The target surface in question runs from a helical patch, with exposed tryptophan, leucine and alanine, across to neighbouring strands and loops that offer nonpolar side chains and backbone groups for hydrogen bonding. It belongs to a phosphomevalonate dehydratase small subunit-like domain-containing protein from Burkholderiales, and the sequence may represent just one domain.

Target: MNRDLPVLRALRSLPDKVVGEALVSNDAISMRYDVDASTGKVVRPSHDLYGQSISGKVLIFKNTKGGVATGWALLNLKSRGTAPIALVCDTTNPVFVQGAALAGLPIMDGFRESPRSAVRTGDVVELDGISGELKVLRRGAGGQ

The starting binder is an 80-residue miniprotein that cannot be placed reliably on the target.

Starting design: DDDDDDDRRDRRRLRLYRFIRRELRREERRLERIGSMIKRYPAKDKNGPDIDELLEQFEEYFEEISELAAILVRIVYGRR

The predicted pose of the binder on its target:
Amino acid sequence: MNRDLPVLRALRSLPDKVVGEALVSNDAISMRYDVDASTGKVVRPSHDLYGQSISGKVLIFKNTKGGVATGWALLNLKSRGTAPIALVCDTTNPVFVQGAALAGLPIMDGFRESPRSAVRTGDVVELDGISGELKVLRRGAGGQ
Amino acid sequence: DDDDDDDRRDRRRLRLYRFIRRELRREERRLERIGSMIKRYPAKDKNGPDIDELLEQFEEYFEEISELAAILVRIVYGRR
């Protein structure tokens, strides 16, 4: 059972290592405009995470929207205690990675297999930003 | 051996990340303090620095943070 759980490897990653619950989106996210910083909830009605909080999650999504403000938004979320604990993206840009570094959040991209298809919301994952490895340790209670 | 070289590389990468991250946090704290002083301006406190000095310090620390963060992205994030 656990032997068959996904293990993925990112081409790019920032240290360090975390274990947490995955929250998976198939959309892009603007940390400034799509997220309420005081609650961590996604507030854009058209977003597939609408009404859910990203706080404390290993957040898995396509990419960021917006420019330089997205890095500042990560710092703001971190200072309010509503940031995710890690970021897993299909693609990143340098400004967003800079924001993650300032906020002390590991971030990954450059996977051969999309993490959005291999990981399900509710899965417990281990993210090792040193090696670039992302492992599903167990599937979520409501999932398969 | 290749596995030993990878482990050595990963340890150096982690040490560099931790060093740069520590420097980033130190500069970020300075920026927060300056930002708080600017936010409370105008102060009638004649013992405090004037607004032009605060703005110059803010710009200096912001540039240092930006440079350190860019180095971190280039050296640590892009070295997979």

All structures and binding effects here are inferred by computation, and none is measured. Each round changes the current lead, the best binder so far. Target residues are labelled as such, and all others belong to the binder.

## Round 1: R13→N, L72→Y

R13 sits in helix 1 and L72 in helix 2, neither with assignable contacts. Predicted binding after these changes is weaker. The variant also lacks a dependable placement, so no contact explains the decline. The starting design remains the current lead.

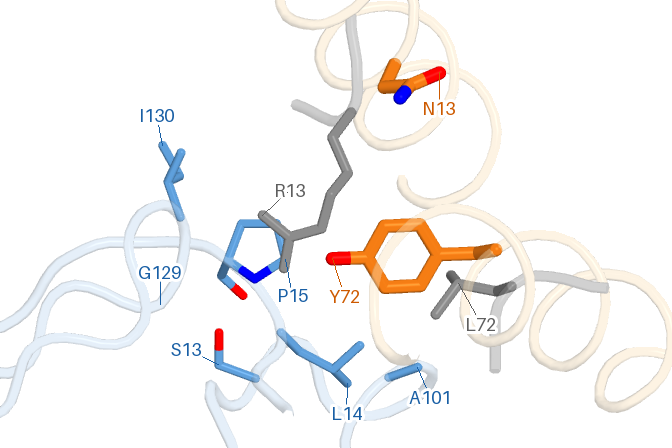
R13→N and L72→Y, with old side chains gray, new ones orange, and target S13, L14, P15, A101, G129 and I130 blue. The close-ups each come from a single predicted structure, whose polar contacts are dashed; the discussion ignores those that don't recur across predictions.

## Round 2: I65→F, Y77→D

I65 lies in helix 2 and Y77 in the tail after it, with no known partners. The modelled consequence is weakened binding. Placement stays uncertain, and the effects of added bulk and added charge cannot be separated. Both changes are dropped.

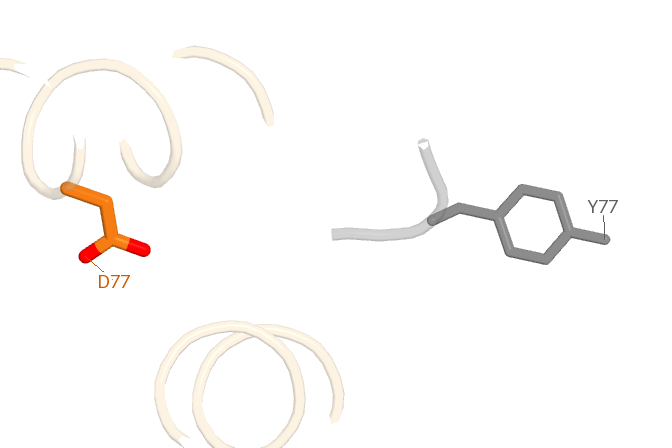
Y77→D, with the old binder laid onto the new pose and no target residue close enough to draw.

## Round 3: D10→A, Y77→H

D10 in helix 1, like Y77, has no defined contacts. In silico, the variant's affinity declines relative to the current lead, and it is set aside. Its position is again unresolved. Two declines involving Y77 hint that the tyrosine is useful, though neither isolates it.

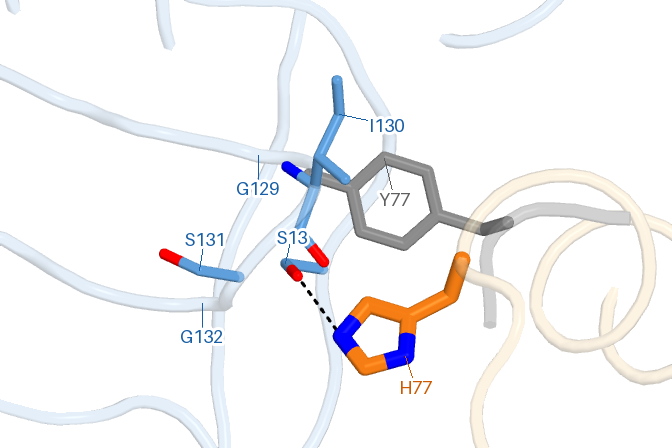
Y77→H near target S13, G129, I130, S131 and G132, with the old binder laid onto the new pose.

## Round 4: F62→K, R79→P

Logged F62→K in helix 2 and R79→P in the tail, both without established contacts. Predicted affinity for the target: improved. This variant becomes the current lead.

The binder now adopts a credible position, with K62 against target W72 and P79 grazing target R12. Lysine's long side chain can lie along an aromatic ring, and proline may steady the tail while removing a positive charge near a target arginine. Either could account for the gain.

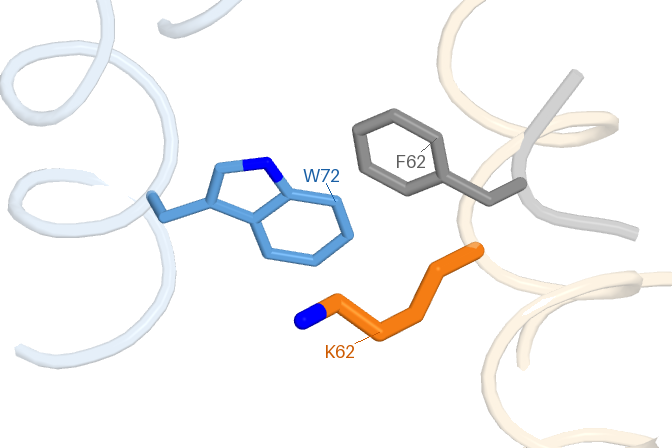
F62→K beside target W72.

## Round 5: E28→L, V76→T

E28 in helix 1 brushes target L75 and L102, while V76 in helix 2 rests on target L14 and P15. Binding after these changes is computed to be stronger, and both carry forward.

L28 settles against target L102, plausibly a better neighbour for leucine than for a carboxylate. T76 only skims target S13 and L14. Elsewhere, R13 gains a hydrogen bond to the backbone of target G129, Y17 loses one to that of target P15, and I65 leaves target L102. The benefit may therefore include a broader adjustment in fit.

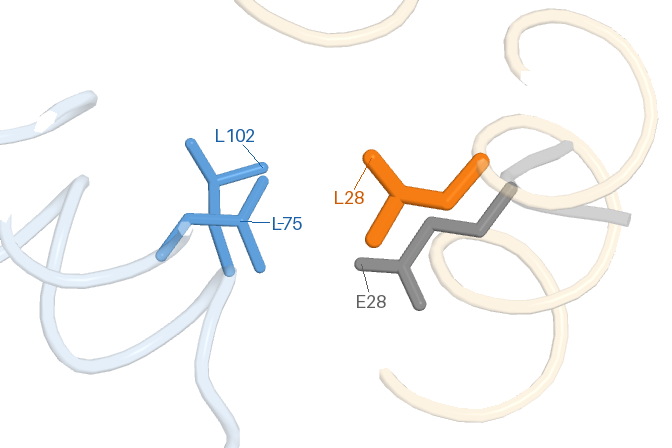
E28→L beside target L75 and L102.

## Round 6: R21→F, L31→T

In helix 1, R21 hydrogen-bonds to the backbone of target A101 and L102, and L31 leans on target W72. The predicted consequence is greatly weakened binding, so the current lead stands.

The variant has no reliable placement. Phenylalanine cannot donate those hydrogen bonds, and threonine offers tryptophan less nonpolar surface, so either loss could be responsible.

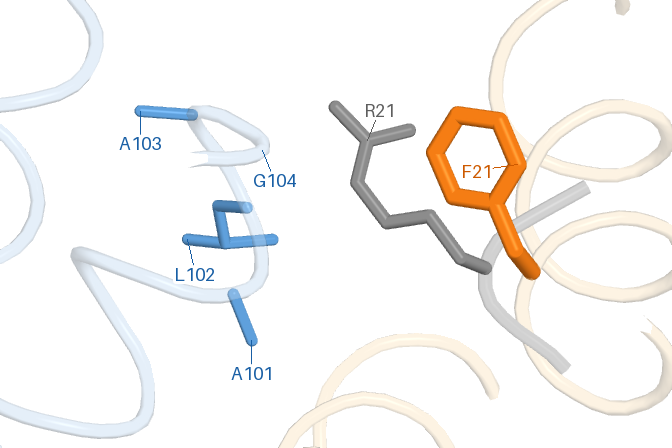
R21→F near target A101, L102, A103 and G104, with the variant laid onto the earlier design's pose.

## Round 7: Y17→V, I65→V, A70→V

Y17 in helix 1 covers target L14 and P15. In helix 2, I65 meets target W72 and A70 just reaches target Q98. In silico, affinity falls far below that of the current lead, and the changes are discarded.

The binding position becomes uncertain. Valine shortens two packing side chains, and three new valines may also weaken the helices, since this residue is a poor helix former.

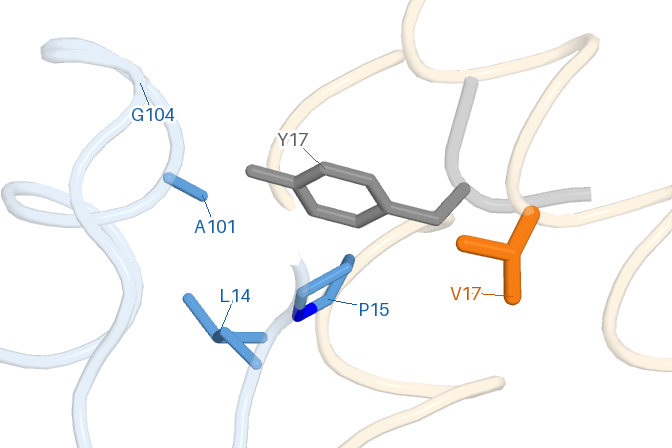
Y17→V near target L14, P15, A101 and G104.

## Round 8: R21→S, R80→K

Logged R21→S and R80→K. R21 bonds to the backbone of target A101 and L102. The terminal R80 pairs backbone to backbone with target L11, rests on target S131 and bonds to its backbone, despite the like charge of target R9 nearby. Expected affinity: much worse. Neither change is kept.

No trustworthy complex emerges. Serine probably lacks the reach needed at position 21, while lysine preserves arginine's charge but not its branched array of hydrogen-bond donors.

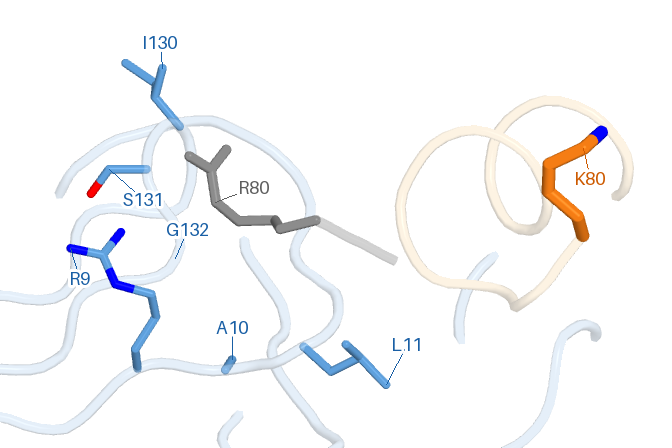
R80→K near target R9, L11, I130 and S131, with the variant laid onto the earlier design's pose.

## Round 9: A69→Q, G78→W

A69 in helix 2 sits against target Q98 and L102, and G78 in the tail lightly contacts target L11 and R12. Predicted binding after these changes is far weaker, leaving the current lead in place.

The variant cannot be positioned with confidence. A polar amide may be a poor match for target L102, or tryptophan may be too bulky for the tail.

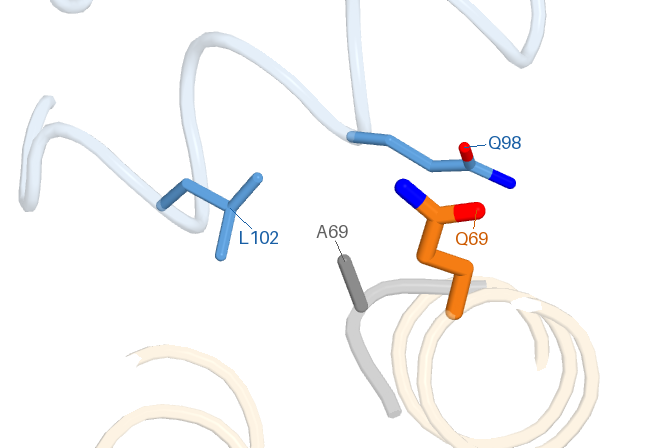
A69→Q beside target Q98 and L102.

## Round 10: R13→I, Y17→F, K62→R

R13 hydrogen-bonds to the backbone of target S13, G129 and I130. Y17 lies over target L14 and P15, and K62 against target W72. The computed consequence is sharply weakened binding, and all three changes are dropped.

Placement is again unresolved. Isoleucine cannot replace arginine's hydrogen bonds, making it a plausible cause, but the two conservative changes may also contribute.

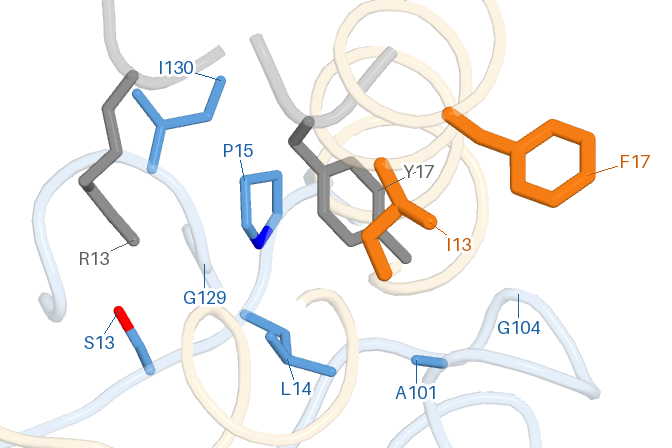
R13→I and Y17→F near target S13, L14, P15, G129 and I130, with the variant laid onto the earlier design's pose.

## Round 11: D52→K, G78→P

D52 in helix 2 has no lasting target partner, and G78 grazes target L11 and R12. In silico, affinity declines relative to the current lead, which is retained.

K52 and P78 show the same contact pattern, leaving the result unexplained. Proline's constraint on the tail or the charge reversal could act indirectly.

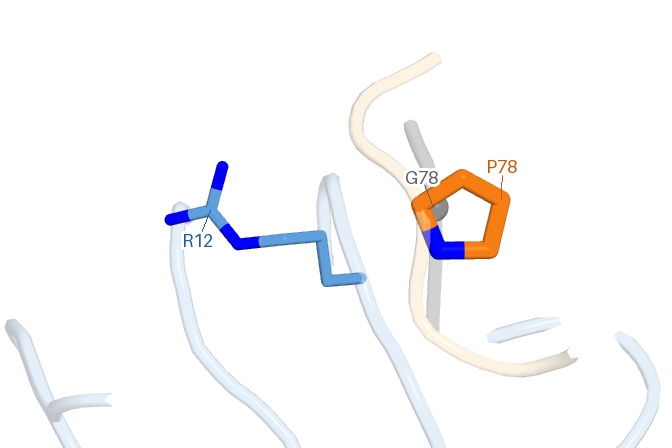
G78→P beside target R12.

## Round 12: D50→E, I75→K

Logged D50→E and I75→K, at helix 2 positions that do not consistently meet the target. Predicted affinity: improved. The variant becomes the current lead.

Neither new residue engages the target, so contacts offer no explanation. Glutamate favors helices more than aspartate does, and lysine tolerates solvent better than isoleucine, so the binder's own fold may benefit.

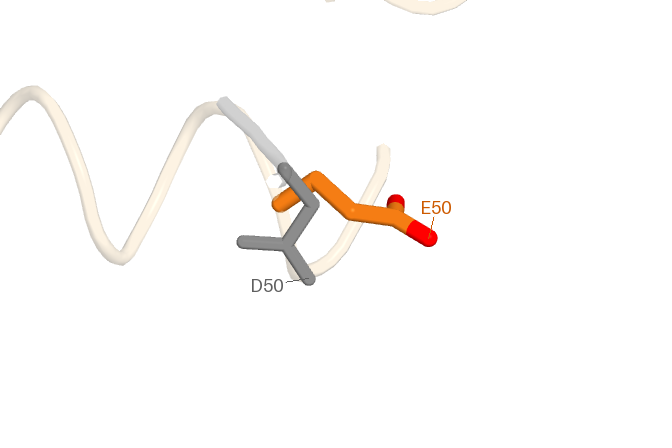
D50→E, with no target residue close enough to draw.

## Round 13: R21→Q, S66→N, A69→L

R21 bonds to the backbone of target A101 and L102. In helix 2, S66 skims target W72 and Q98, and A69 contacts target Q98 and L102. Modelled binding after these changes is stronger, and all three carry forward.

Q21 keeps the bond to target A101, N66 hydrogen-bonds to target W72, and L69 spreads across target Q98, A101 and L102. Y17 regains its bond to the backbone of target P15, while Y77 leaves target T92. Fuller packing and a new polar contact probably help, though no change is isolated. Position 21 evidently does not require arginine in this setting.

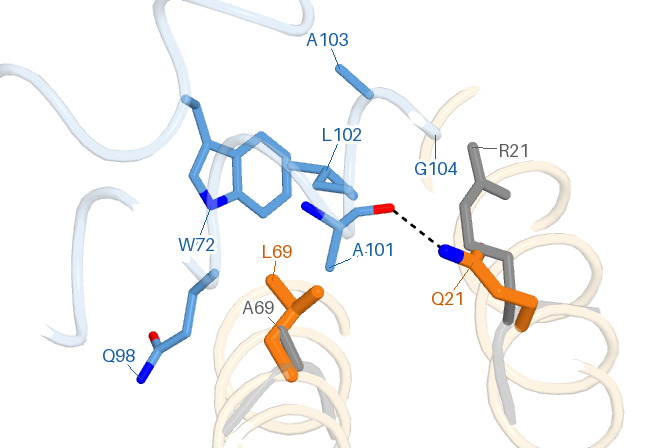
A69→L and R21→Q near target W72, Q98, A101 and L102.

## Round 14: L14→A, R26→K

In helix 1, the binder's L14 nestles against target P15 and I130, while R26 has no steady partner. The predicted consequence is weakened binding, so neither change is kept.

A14 reaches only target I130, and R80 no longer rests against target S131. Reduced packing is a possible cause, though R26→K may contribute.

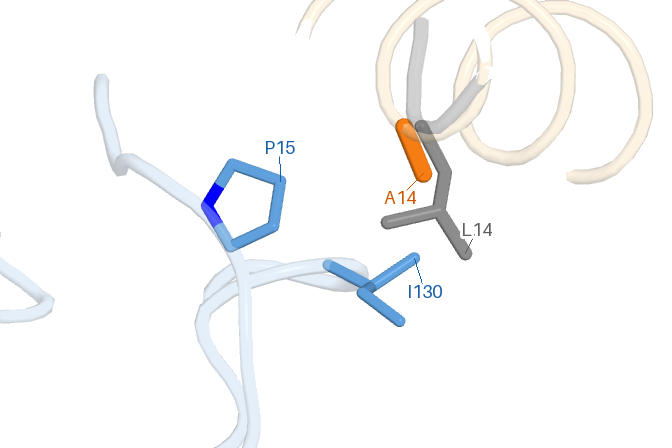
Binder L14→A beside target P15 and I130.

## Round 15: L14→A, G78→V

The binder's L14 again starts against target P15 and I130, with G78 at the edge of target L11 and R12. In silico, affinity is about on par with the current lead, which stays.

A14 again loses target P15, as does Y17's hydrogen bond. V78 remains peripheral, but P79 gains contact with target R12. The tail may be offsetting a cost of alanine, or that cost may simply be small.

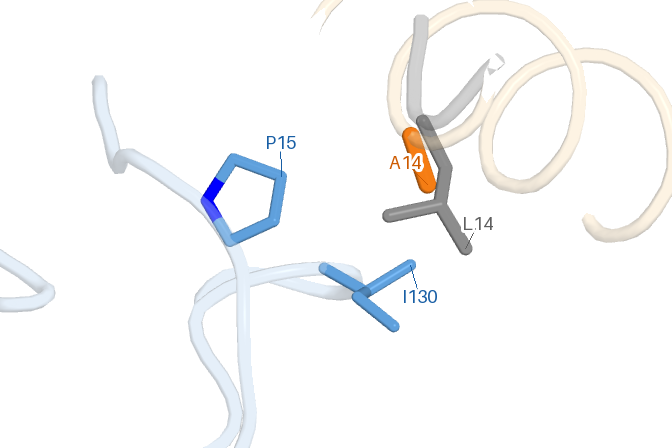
Binder L14→A in this variant, with target P15 and I130.

## Round 16: R18→Q, L72→Y

Logged R18→Q and L72→Y. R18 in helix 1 forms a salt bridge with target D16, and L72 sits on target A101. Computed affinity: much worse. Both changes are discarded.

Q18 has no stable contact, while Y72 reaches target L14 as well as target A101. Y17 shifts from target L14 toward target D16 and loses its bond to target P15, which the binder's L14 also leaves. R13 gains a bond to target S13, and T76 meets target L14. These additions apparently cannot make up for the missing salt bridge, possible crowding by tyrosine, or both.

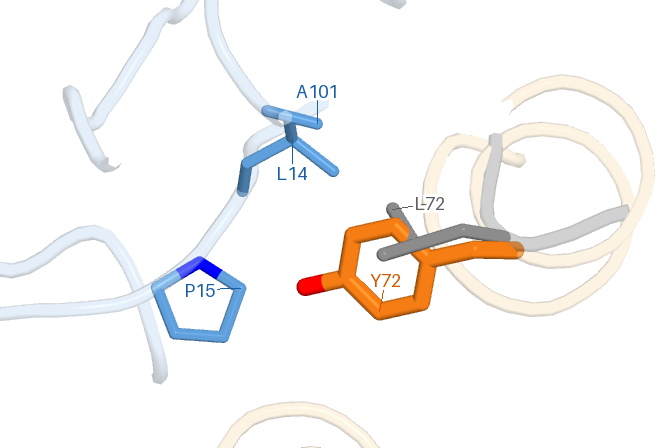
L72→Y near target L14, P15 and A101.

## Round 17: D10→W, P79→W, R80→V

D10 lies against target I130 and P79 against target L11. R80 bonds to the backbone of target L11, I130 and S131 and rests on the last of these. Predicted binding after these changes is weaker, and the current lead holds.

W10 covers target I130 and S131, W79 moves to target R12, and V80 merely brushes target L11. Target W72 gains contact with L28 but loses its bond to N66. The added nonpolar surface seems a poor exchange for the hydrogen bonds.

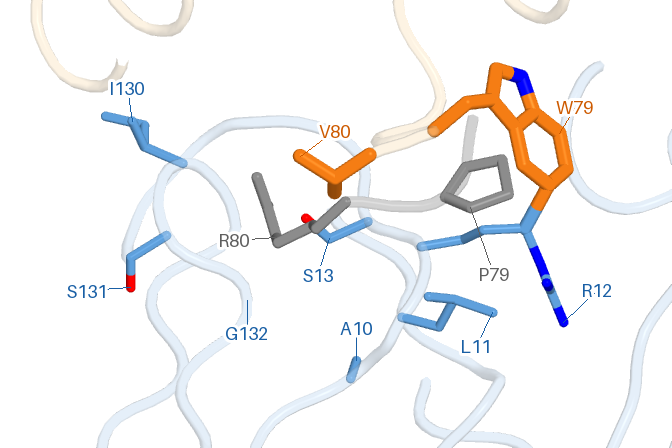
R80→V and P79→W near target L11, R12, I130 and S131.

## Round 18: P79→F, R80→N

P79 contacts target L11, while R80 links target L11, I130 and S131. The modelled consequence is weakened binding, and the changes are dropped.

F79 still meets target L11, but N80 makes no persistent contact. Loss of the terminal anchor is the likely reason, although losing proline's rigidity could also matter.

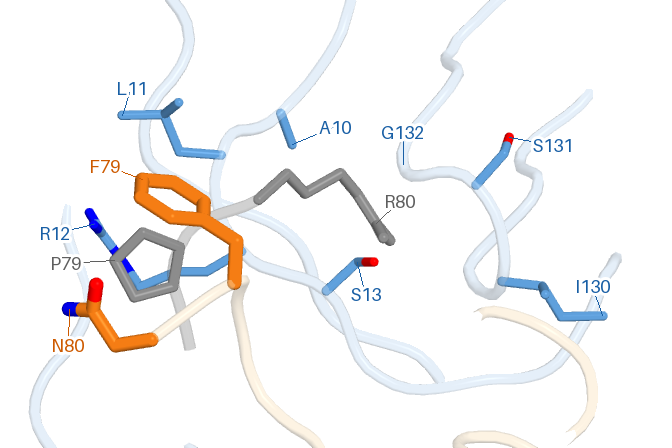
P79→F and R80→N near target L11, R12, I130 and S131.

## The resulting design

The overall best is the round 13 design, which carries R21→Q, E28→L, D50→E, F62→K, S66→N, A69→L, I75→K, V76→T and R79→P. It is predicted to bind far better than the start, with a confidently modelled interface.

Final design: DDDDDDDRRDRRRLRLYRFIQRELRRELRRLERIGSMIKRYPAKDKNGPEIDELLEQFEEYKEEINELLAILVRKTYGPR

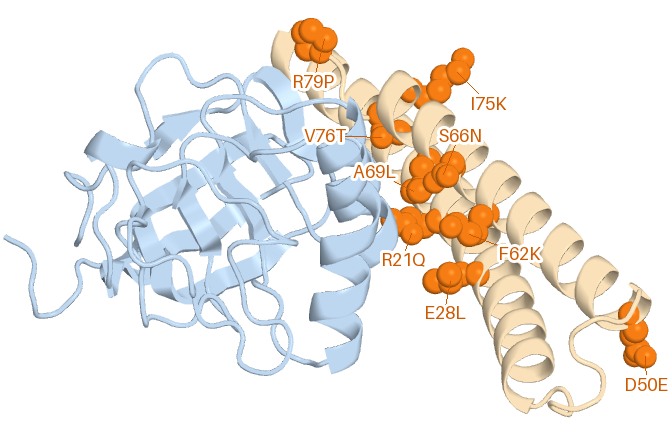
The whole final complex, with the target pale blue, the binder pale orange and side chains that differ from the start as orange spheres.

## What this target wants

Along the target's strands and loops, the predictions favor long hydrogen-bond donors: R13 for the backbone of target S13, G129 and I130, and R80 for that of target I130 and S131, with its main chain paired to target L11. R18 supplies a positive charge for target D16. Y17 lays a ring over target L14 and P15, while the binder's D10 and L14 meet target I130. In the tail, P79 rests on target L11, and Y77 fits among target R12, S13, L14, V97, I107 and D109, hydrogen-bonding to the last.

On the helical patch, they favor aliphatic side chains: L28 on target L75, L31 and I65 on target W72, and L69, L72 and V73 across target V97, Q98, A101 and L102. Polar side chains complete the fit, with Q21 and R25 bonding to the target backbone around target A101, and N66 to target W72.

Because changes come in groups, individual preferences remain inferences. The predictions argue against shortening the packing residues at 17, 31 and 65, replacing Y77 or the arginines at 13, 18 and 80, and placing tyrosine at 72, glutamine at 69 or tryptophan in the tail. At 21, they disfavor side chains that are short or unable to donate a hydrogen bond.